# An antibody against a DUF1667 protein

The surface this antibody Fv covers is a short helix, neighbouring strands and the loops around them, with both hydrophobic and charged side chains. It belongs to the target, a DUF1667 domain-containing protein from Atribacterota. All structures and binding effects here come from computation, not experiment.

Target sequence: MLKLSEAQSKESKQLICTSCPMGCSLRVEKDGEKIVVTGAKCKRGSQYAQDEMLNPKRTVTTTVVVMNGEIRRLPVRTKNPFPLRRISELIQFLSTIEAEAPVHVGQVIATNSLGEGVDIIATRTVLKRSK

Starting antibody: VH: QVQLQQSGPRLVRPSQTLSLTCAISGDPDPEDDRFYSWIRQSPSRGLEWLGRTSNSPDLPNKYAVSVESRITVNPDTSRNQFTLQLNSVTPEDTALYYCARDLTTKIRPSVFGYWGQGTLVTVSS VL: QSALTQPASVSGSPGQSITISCTGTSSDIGKFDYVHWYQQHPDKAPKVLLYETSKRPSGVSSRFSGSKSGNTASLTISGLQAEDQADYHCQSLHPSRGTVFGGGTKLTVL

This is the structural model for those sequences.
């Protein structure tokens, strides 16, 4: 555990741990803007639950450059939701990526982007251009 | 086989523009997308990548942050060449300048497989 | 100052194995297989020796091998020969600086 760092006051703030082994199960209740955790058995679970509620994530769609393709821009998306707070970093990172045609729908273009465990995949097939 | 041949002056005065040209020959697939870079070498800083252009005009140029306000790299596809212009030079720009082409577009980041012969440029009064 | 740290010099005798290190950070070498190695003989342009940490281009001897552990990439030269005397440079990608090189390592064959 992680103890709530906000807990220097008695306004409780908590998180849920969804990766706990058997016997460690937490519930987080939202009451407007207030987060209340019940069933906490360890500090780690409380901090984890708070982090999940305070770190919103979204699927990001964009394009990357494709080399030698029928078109120049390859549509891509995050395979899983990516932290909203780091989207600008992700776009900057993807601006450095050049894929090589042919590329097929679902093909992984970058793995574990920015250490978030989220792959970037192609959403369109781009074939190699004919000469 | 791919060859890069450099040309340009070896002496440039401070505050002027350093201009170098790199001519490309022997590419068996001249219509493929290629990246071309300028890289310089000095005893104090070693190898330093400066910037990149492409023979394909719809691919953007990229420049090292350390020179980005002073550098231009321009392709000349009609002459199968590309150029370096580095403005407002100082003695710290004295270096051996190389042009280079990526070994393959399939490897990121760029691995520089073809190099020009090098041009030692001195910046001095 | 180079973004990647290499020893300034190393030496070895013919037949020995030597290792040249290239140390970066968890954001570059520690994260991806992005390290390239170049060999440069005096008055010559650099030549690709290894790419993507451990892969050899056609024509490069299997005496040259590469690896990484943590934030450090390593170039190993086994069966050291006189013609291996050269400068060796590592290259990686920095998230905000782009392509970066190490400071170079002079290898002396004794």
């Amino acid at each position: 555990m992680l103890k709530l760092s906000e807990a220097q006051s008695k306004e409780s703030k908590q998180l849920i741990c969804t990766s706990c082994p058997m016997g460690c199960s937490l519930r987080v209740e939202k009451d407007g803007e207030k987060i209340v955790v019940t069933g906490a058995k360890c500090k780690r679970g409380s901090q984890y639950a708070q982090d999940e509620m305070l770190n919103p994530k979204r699927t990001v769609t964009t394009t990357v450059v494709v080399m030698n393709g029928e078109i120049r821009r390859l549509p891509v998306r995050t395979k899983n939701p990516f932290p909203l707070r780091r989207i600008s970093e992700l776009i900057q990172f993807l601006s450095t990526i050049e894929a090589e045609a042919p590329v097929h729908v679902g093909q992984v273009i970058a793995t574990n982007s920015l250490g978030e465990g989220v792959d970037i995949i192609a959403t369109r097939t781009v074939l190699k251009r004919s000469k | 086989q791919v060859q890069l041949q450099q040309s340009g002056p070896r002496l440039v005065r401070p505050s002027q523009t350093l201009s170098l040209t790199c001519a490309i020959s022997g590419d068996p697939d001249p219509e493929d997308d290629r990246f071309y870079s300028w890289i310089r070498q000095s005893p104090s800083r070693g190898l330093e990548w400066l910037g990149r252009t492409s023979n394909s005009p719809d691919l953007p140029n990229k420049y090292a942050v350390s020179v980005e306000s002073r550098i231009t790299v321009n392709p000349d596809t009609s002459r199968n060449q590309f150029t370096l212009q580095l403005n407002s030079v100082t003695p710290e720009d004295t270096a051996l300048y190389y042009c280079a082409r990526d070994l393959t577009t399939k490897i990121r980041p760029s691995v520089f497989g073809y190099w020009g012969q090098g041009t030692l440029v001195t910046v001095s009064s | 100052q180079s973004a990647l740290t290499q020893p300034a010099s190393v030496s070895g005798s013919p037949g020995q194995s030597i290792t040249i290190s290239c140390t970066g950070t968890s954001s570059d070498i520690g994260k991806f297989d992005y390290v390239h190695w170049y060999q440069q003989h005096p008055d010559k342009a650099p030549k690709v020796l290894l790419y993507e940490t451990s892969k050899r281009p056609s024509g490069v001897s299997s005496r040259f091998s590469g690896s990484k552990s943590g934030n450090t990439a390593s170039l190993t030269i086994s069966g050291l020969q006189a013609e291996d005397q050269a400068d060796y440079h590592c290259q990686s990608l920095h998230p905000s600086r782009g392509t970066v090189f190490g400071g170079g390592t002079k290898l002396t064959v004794l």

Numbering is sequential along each chain. Each round modifies the current lead, the best design so far.

## The light chain beside the helix

Round 1. What does light-chain K31→A do, replacing a CDR-L1 lysine that rests against target L114?

Result: The modelled interface improves, and the change is kept. Alanine still touches target L114 and adds a backbone hydrogen bond with G115. A shorter side chain probably lets the loop settle closer.

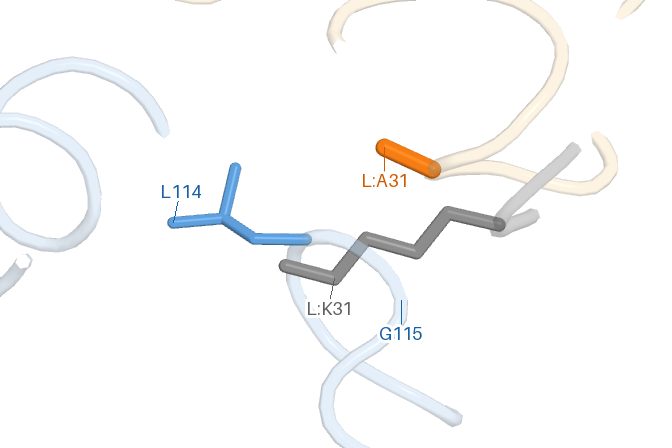
Light-chain K31→A near target L114 and G115, with the old binder laid onto the new pose (old side chain gray, new orange, target blue). Here and below, any dashes link polar atoms that lie close in one sampled model; the text counts only contacts that most of the models share.

Round 2. Light-chain F32 touches target F93 and L114, while light-chain P95, in CDR-L3, touches F93. What follows from F32→S with P95→L?

Result: Computed binding goes up, and both changes carry forward. Serine retains the target F93 contact. Leucine reaches target E89, F93 and L114, and its backbone hydrogen-bonds to Q92. Broader hydrophobic packing may explain the gain, but neither change is tested alone.

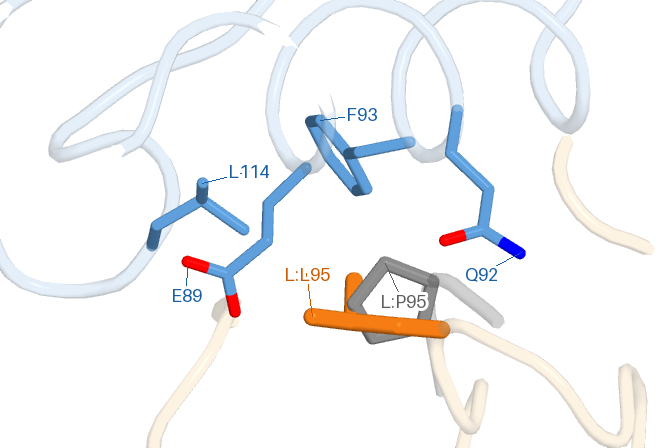
Light-chain P95→L with target E89, Q92, F93 and L114.

## The heavy chain and the charged surface

Round 3. Heavy-chain D33, in CDR-H1, touches target M67, hydrogen-bonds with N68 and forms salt bridges with R72 and R129. Heavy-chain I107, in CDR-H3, lies against target I97, A99 and I109. How does D33→E with I107→T fare?

Result: Computed binding holds about level, and the current lead stays. Glutamate preserves both bridges, while threonine only grazes the target. New contacts elsewhere may offset the lost packing.

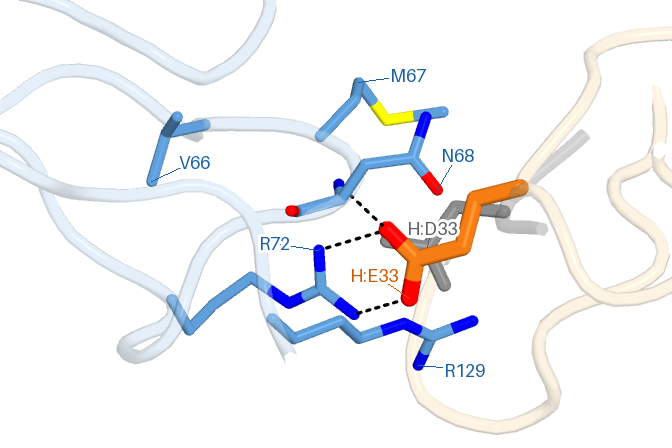
Heavy-chain D33→E among target M67, N68, R72 and R129.

Round 4. What if heavy-chain D33→E comes instead with heavy-chain K106→T? This lysine pairs backbone to backbone with target E100 and hydrogen-bonds to the backbone of P102.

Result: The modelled interface is about as good, and neither change is kept. Glutamate bridges only to target R72, and threonine keeps only the E100 bond. The R129 bridge and P102 bond therefore appear dispensable.

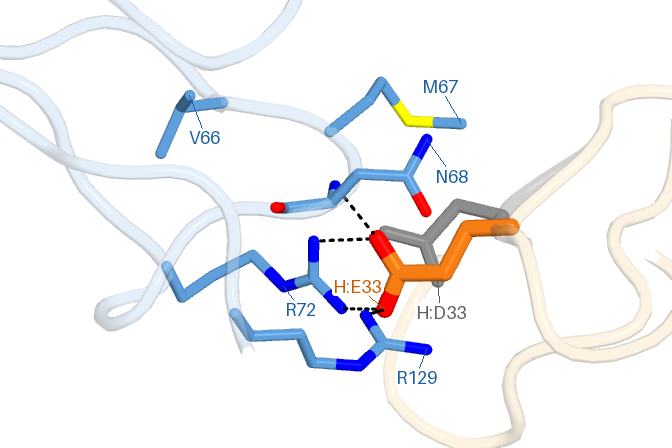
Heavy-chain D33→E beside target N68, R72 and R129.

Round 5. What does heavy-chain D33→Q do, putting an amide in place of the acid paired with target R72 and R129?

Result: The variant is predicted to bind far worse and is dropped. Glutamine keeps the hydrogen bonds with target N68 but forms neither salt bridge. Since the similarly sized glutamate is tolerated, lost charge is the likely cause.

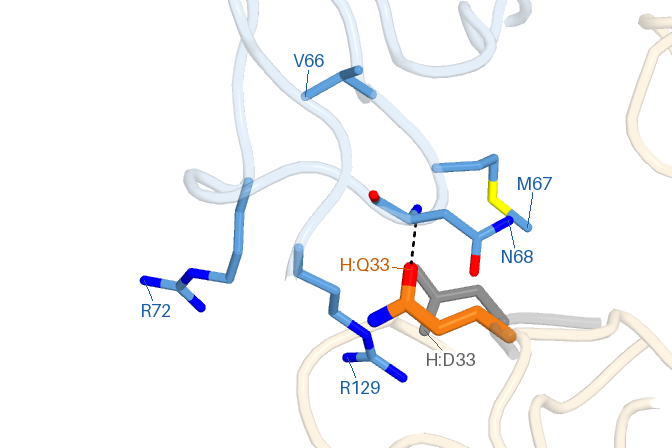
Heavy-chain D33→Q with target N68, R72 and R129.

Round 6. How about heavy-chain D33→T and K106→N, replacing the partner of those target arginines and the lysine bonded to target E100 and P102?

Result: Computed binding goes down sharply, so the current lead stands. No reliable pose emerges from which to read contacts. Round 5 suggests the missing charge is responsible, though asparagine may contribute.

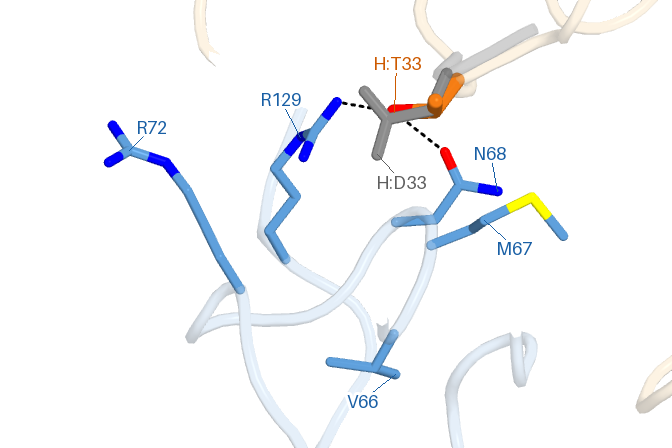
Heavy-chain D33→T, shown with target M67, N68, R72 and R129.

Round 7. Heavy-chain D32 touches target N68, and heavy-chain D58, in CDR-H2, forms a salt bridge with target R72. What do D32→Y and D58→L do together?

Result: The modelled interface deteriorates, and both are set aside. Tyrosine spreads across target N68, K128, R129 and K131, while leucine touches R72 without pairing with its charge. Heavy-chain D33 also loses contacts with target M67 and N68. Either the missing bridge or crowding by tyrosine could be responsible.

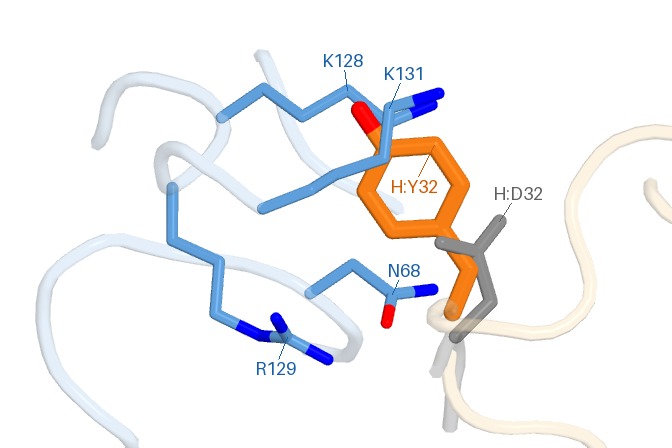
Heavy-chain D32→Y with target N68, K128, R129 and K131.

Round 8. What does heavy-chain K106→T do alone, where lysine bonds to the backbones of target E100 and P102?

Result: This design is predicted to bind about as well, and the current lead keeps lysine. The bond to target E100 survives, as it needs only backbone atoms, which probably explains the tolerance.

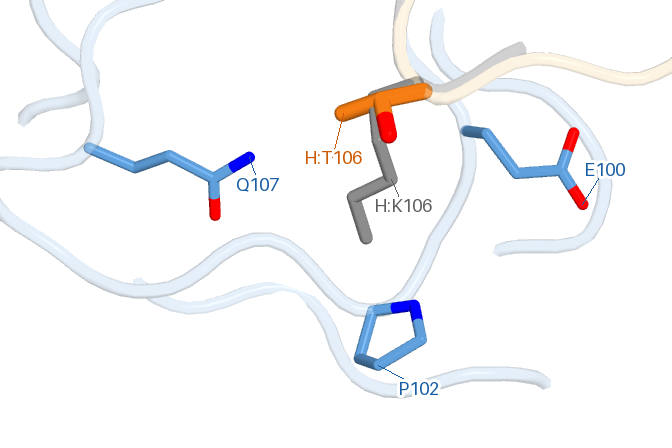
Heavy-chain K106→T near target E100, P102 and Q107.

## The helix and adjoining strand

Round 9. Light-chain L93 sits against target F93 and T96 on the helix. What happens with L93→E?

Result: The modelled interface deteriorates greatly, and leucine stays. Glutamate touches only target T96, the pose shifts, and heavy-chain K106 and I107 lose contacts. A charged group probably fits poorly against this aromatic patch.

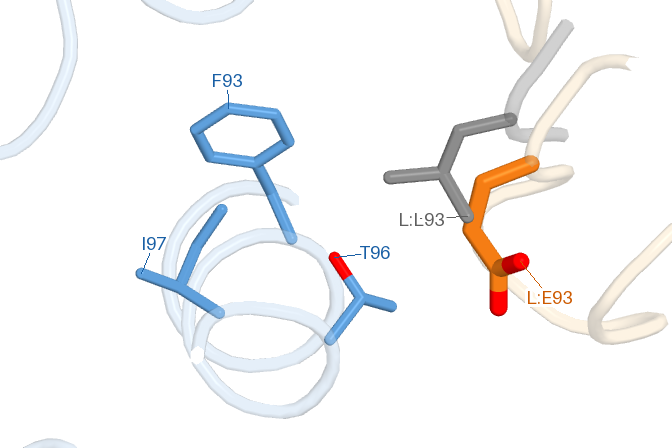
Light-chain L93→E with target F93, T96 and I97.

Round 10. Heavy-chain D58 pairs with target R72. Heavy-chain R108 touches target M67, shares a backbone hydrogen bond with E98 and bridges to E100. What comes of D58→E with R108→N?

Result: Computed binding goes down steeply, and the pair is discarded. Glutamate maintains the target R72 bridge, but asparagine scarcely reaches E98, and heavy-chain L59 loses its packing. Removing arginine from this acidic strand is the likelier cause, though it is not isolated.

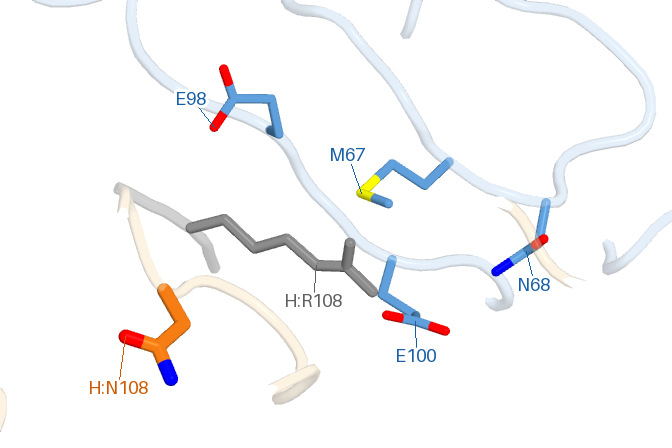
Heavy-chain R108→N with target M67, N68, E98 and E100.

Round 11. Light-chain S32 touches target F93. How does S32→W fare?

Result: The antibody is predicted to bind worse, so tryptophan is not kept. It covers target F93, T96 and I97, but heavy-chain I107 loses target I97 and A99, and heavy-chain K106 loses its backbone bond with target E100. The bulky ring may displace CDR-H3.

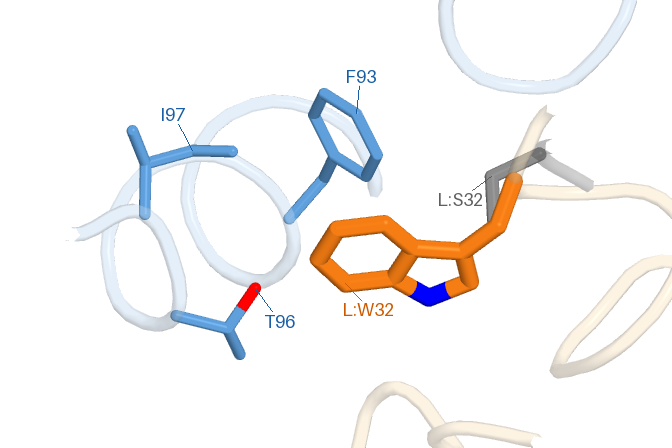
Light-chain S32→W beside target F93, T96 and I97.

Round 12. Heavy-chain P109 makes no consistent target contact, and light-chain S32 touches target F93. What do P109→R and S32→I bring?

Result: The design is predicted to bind better and becomes the current lead. Arginine touches target M67, bridges to E100 and hydrogen-bonds through its backbone to E98, while isoleucine stays against F93. The backbone pairing with target E98 passes from heavy-chain R108 to I107. Replacing rigid proline may let the loop refit the strand, although isoleucine could share the credit.

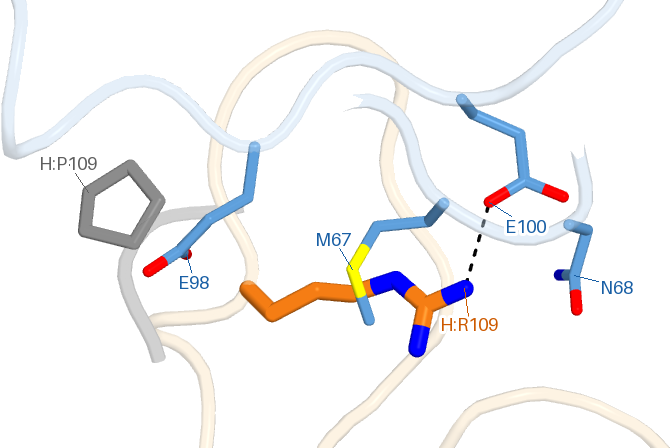
Heavy-chain P109→R near target M67, E98 and E100, with the old binder laid onto the new pose.

## CDR-H2 and the light-chain rim

Round 13. Heavy-chain R52 forms a salt bridge with target E98. What is the effect of R52→F?

Result: Computed binding goes down dramatically, and arginine remains. The variant cannot be placed reliably on the target, plausibly because phenylalanine offers the acid no charged partner.

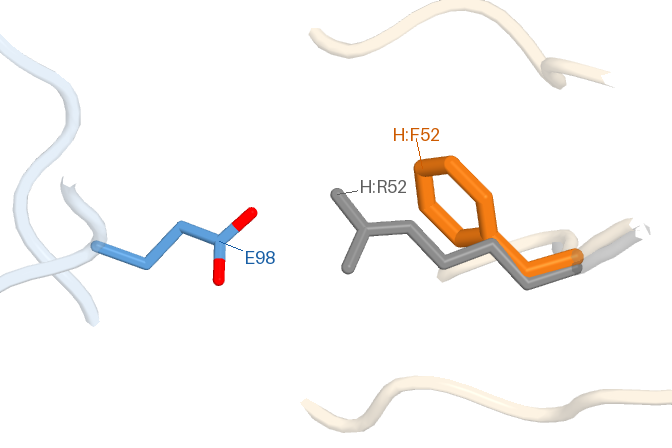
Heavy-chain R52→F and target E98, with the variant laid onto the earlier design's pose.

Round 14. What about heavy-chain R52→Y with S56→N, replacing that same arginine and a serine that just brushes target R72?

Result: This variant is predicted to bind far worse and is dropped. Its pose is also uncertain. Both aromatic replacements remove the charge facing target E98, the likely cause, while asparagine's own effect is unknown.

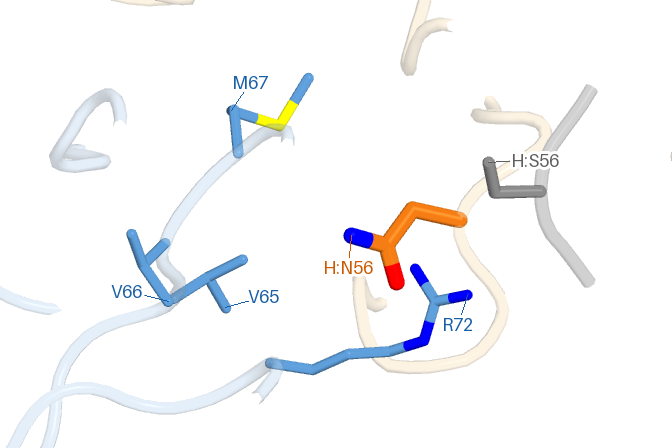
Heavy-chain S56→N with target V65, V66, M67 and R72.

Round 15. Light-chain A31 now only skims target F93 and L114. What does A31→S do?

Result: Computed binding is essentially unchanged, and alanine stays. Serine makes the same faint contacts, suggesting that either small residue fits here.

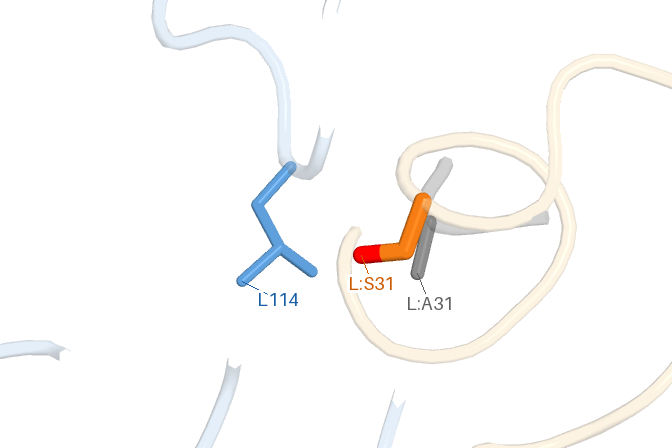
Light-chain A31→S near target L114.

## What the target wants

The best design overall comes from round 12 and is predicted to bind far better than the start. It carries heavy-chain P109→R and light-chain K31→A, F32→I and P95→L.

Final antibody: VH: QVQLQQSGPRLVRPSQTLSLTCAISGDPDPEDDRFYSWIRQSPSRGLEWLGRTSNSPDLPNKYAVSVESRITVNPDTSRNQFTLQLNSVTPEDTALYYCARDLTTKIRRSVFGYWGQGTLVTVSS VL: QSALTQPASVSGSPGQSITISCTGTSSDIGAIDYVHWYQQHPDKAPKVLLYETSKRPSGVSSRFSGSKSGNTASLTISGLQAEDQADYHCQSLHLSRGTVFGGGTKLTVL

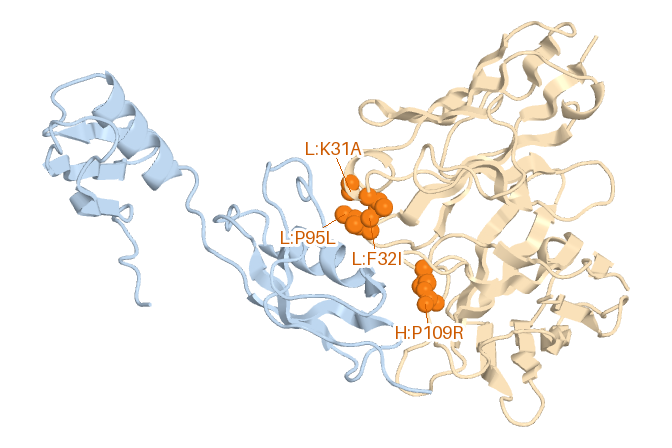
The whole final complex, with the target pale blue, the binder pale orange and side chains that differ from the start as orange spheres.

On the heavy chain, the predictions favor complementary charges: an acid at 33 facing target R72 and R129, probably another at 58, and arginine at 52 facing target E98. They also favor CDR-H3 backbone bonds along the target strand from E98 to E100, with arginines at heavy-chain 108 and 109, though the evidence for those two comes from paired changes.

On the light chain, they favor leucine at 93 and probably 95 against the target helix, a small residue at 31, and something less bulky than tryptophan at 32. They argue against neutralizing heavy-chain 33, placing aromatics at heavy-chain 52, putting an acid at light-chain 93, or adding large rings that gain contacts at their neighbours' expense.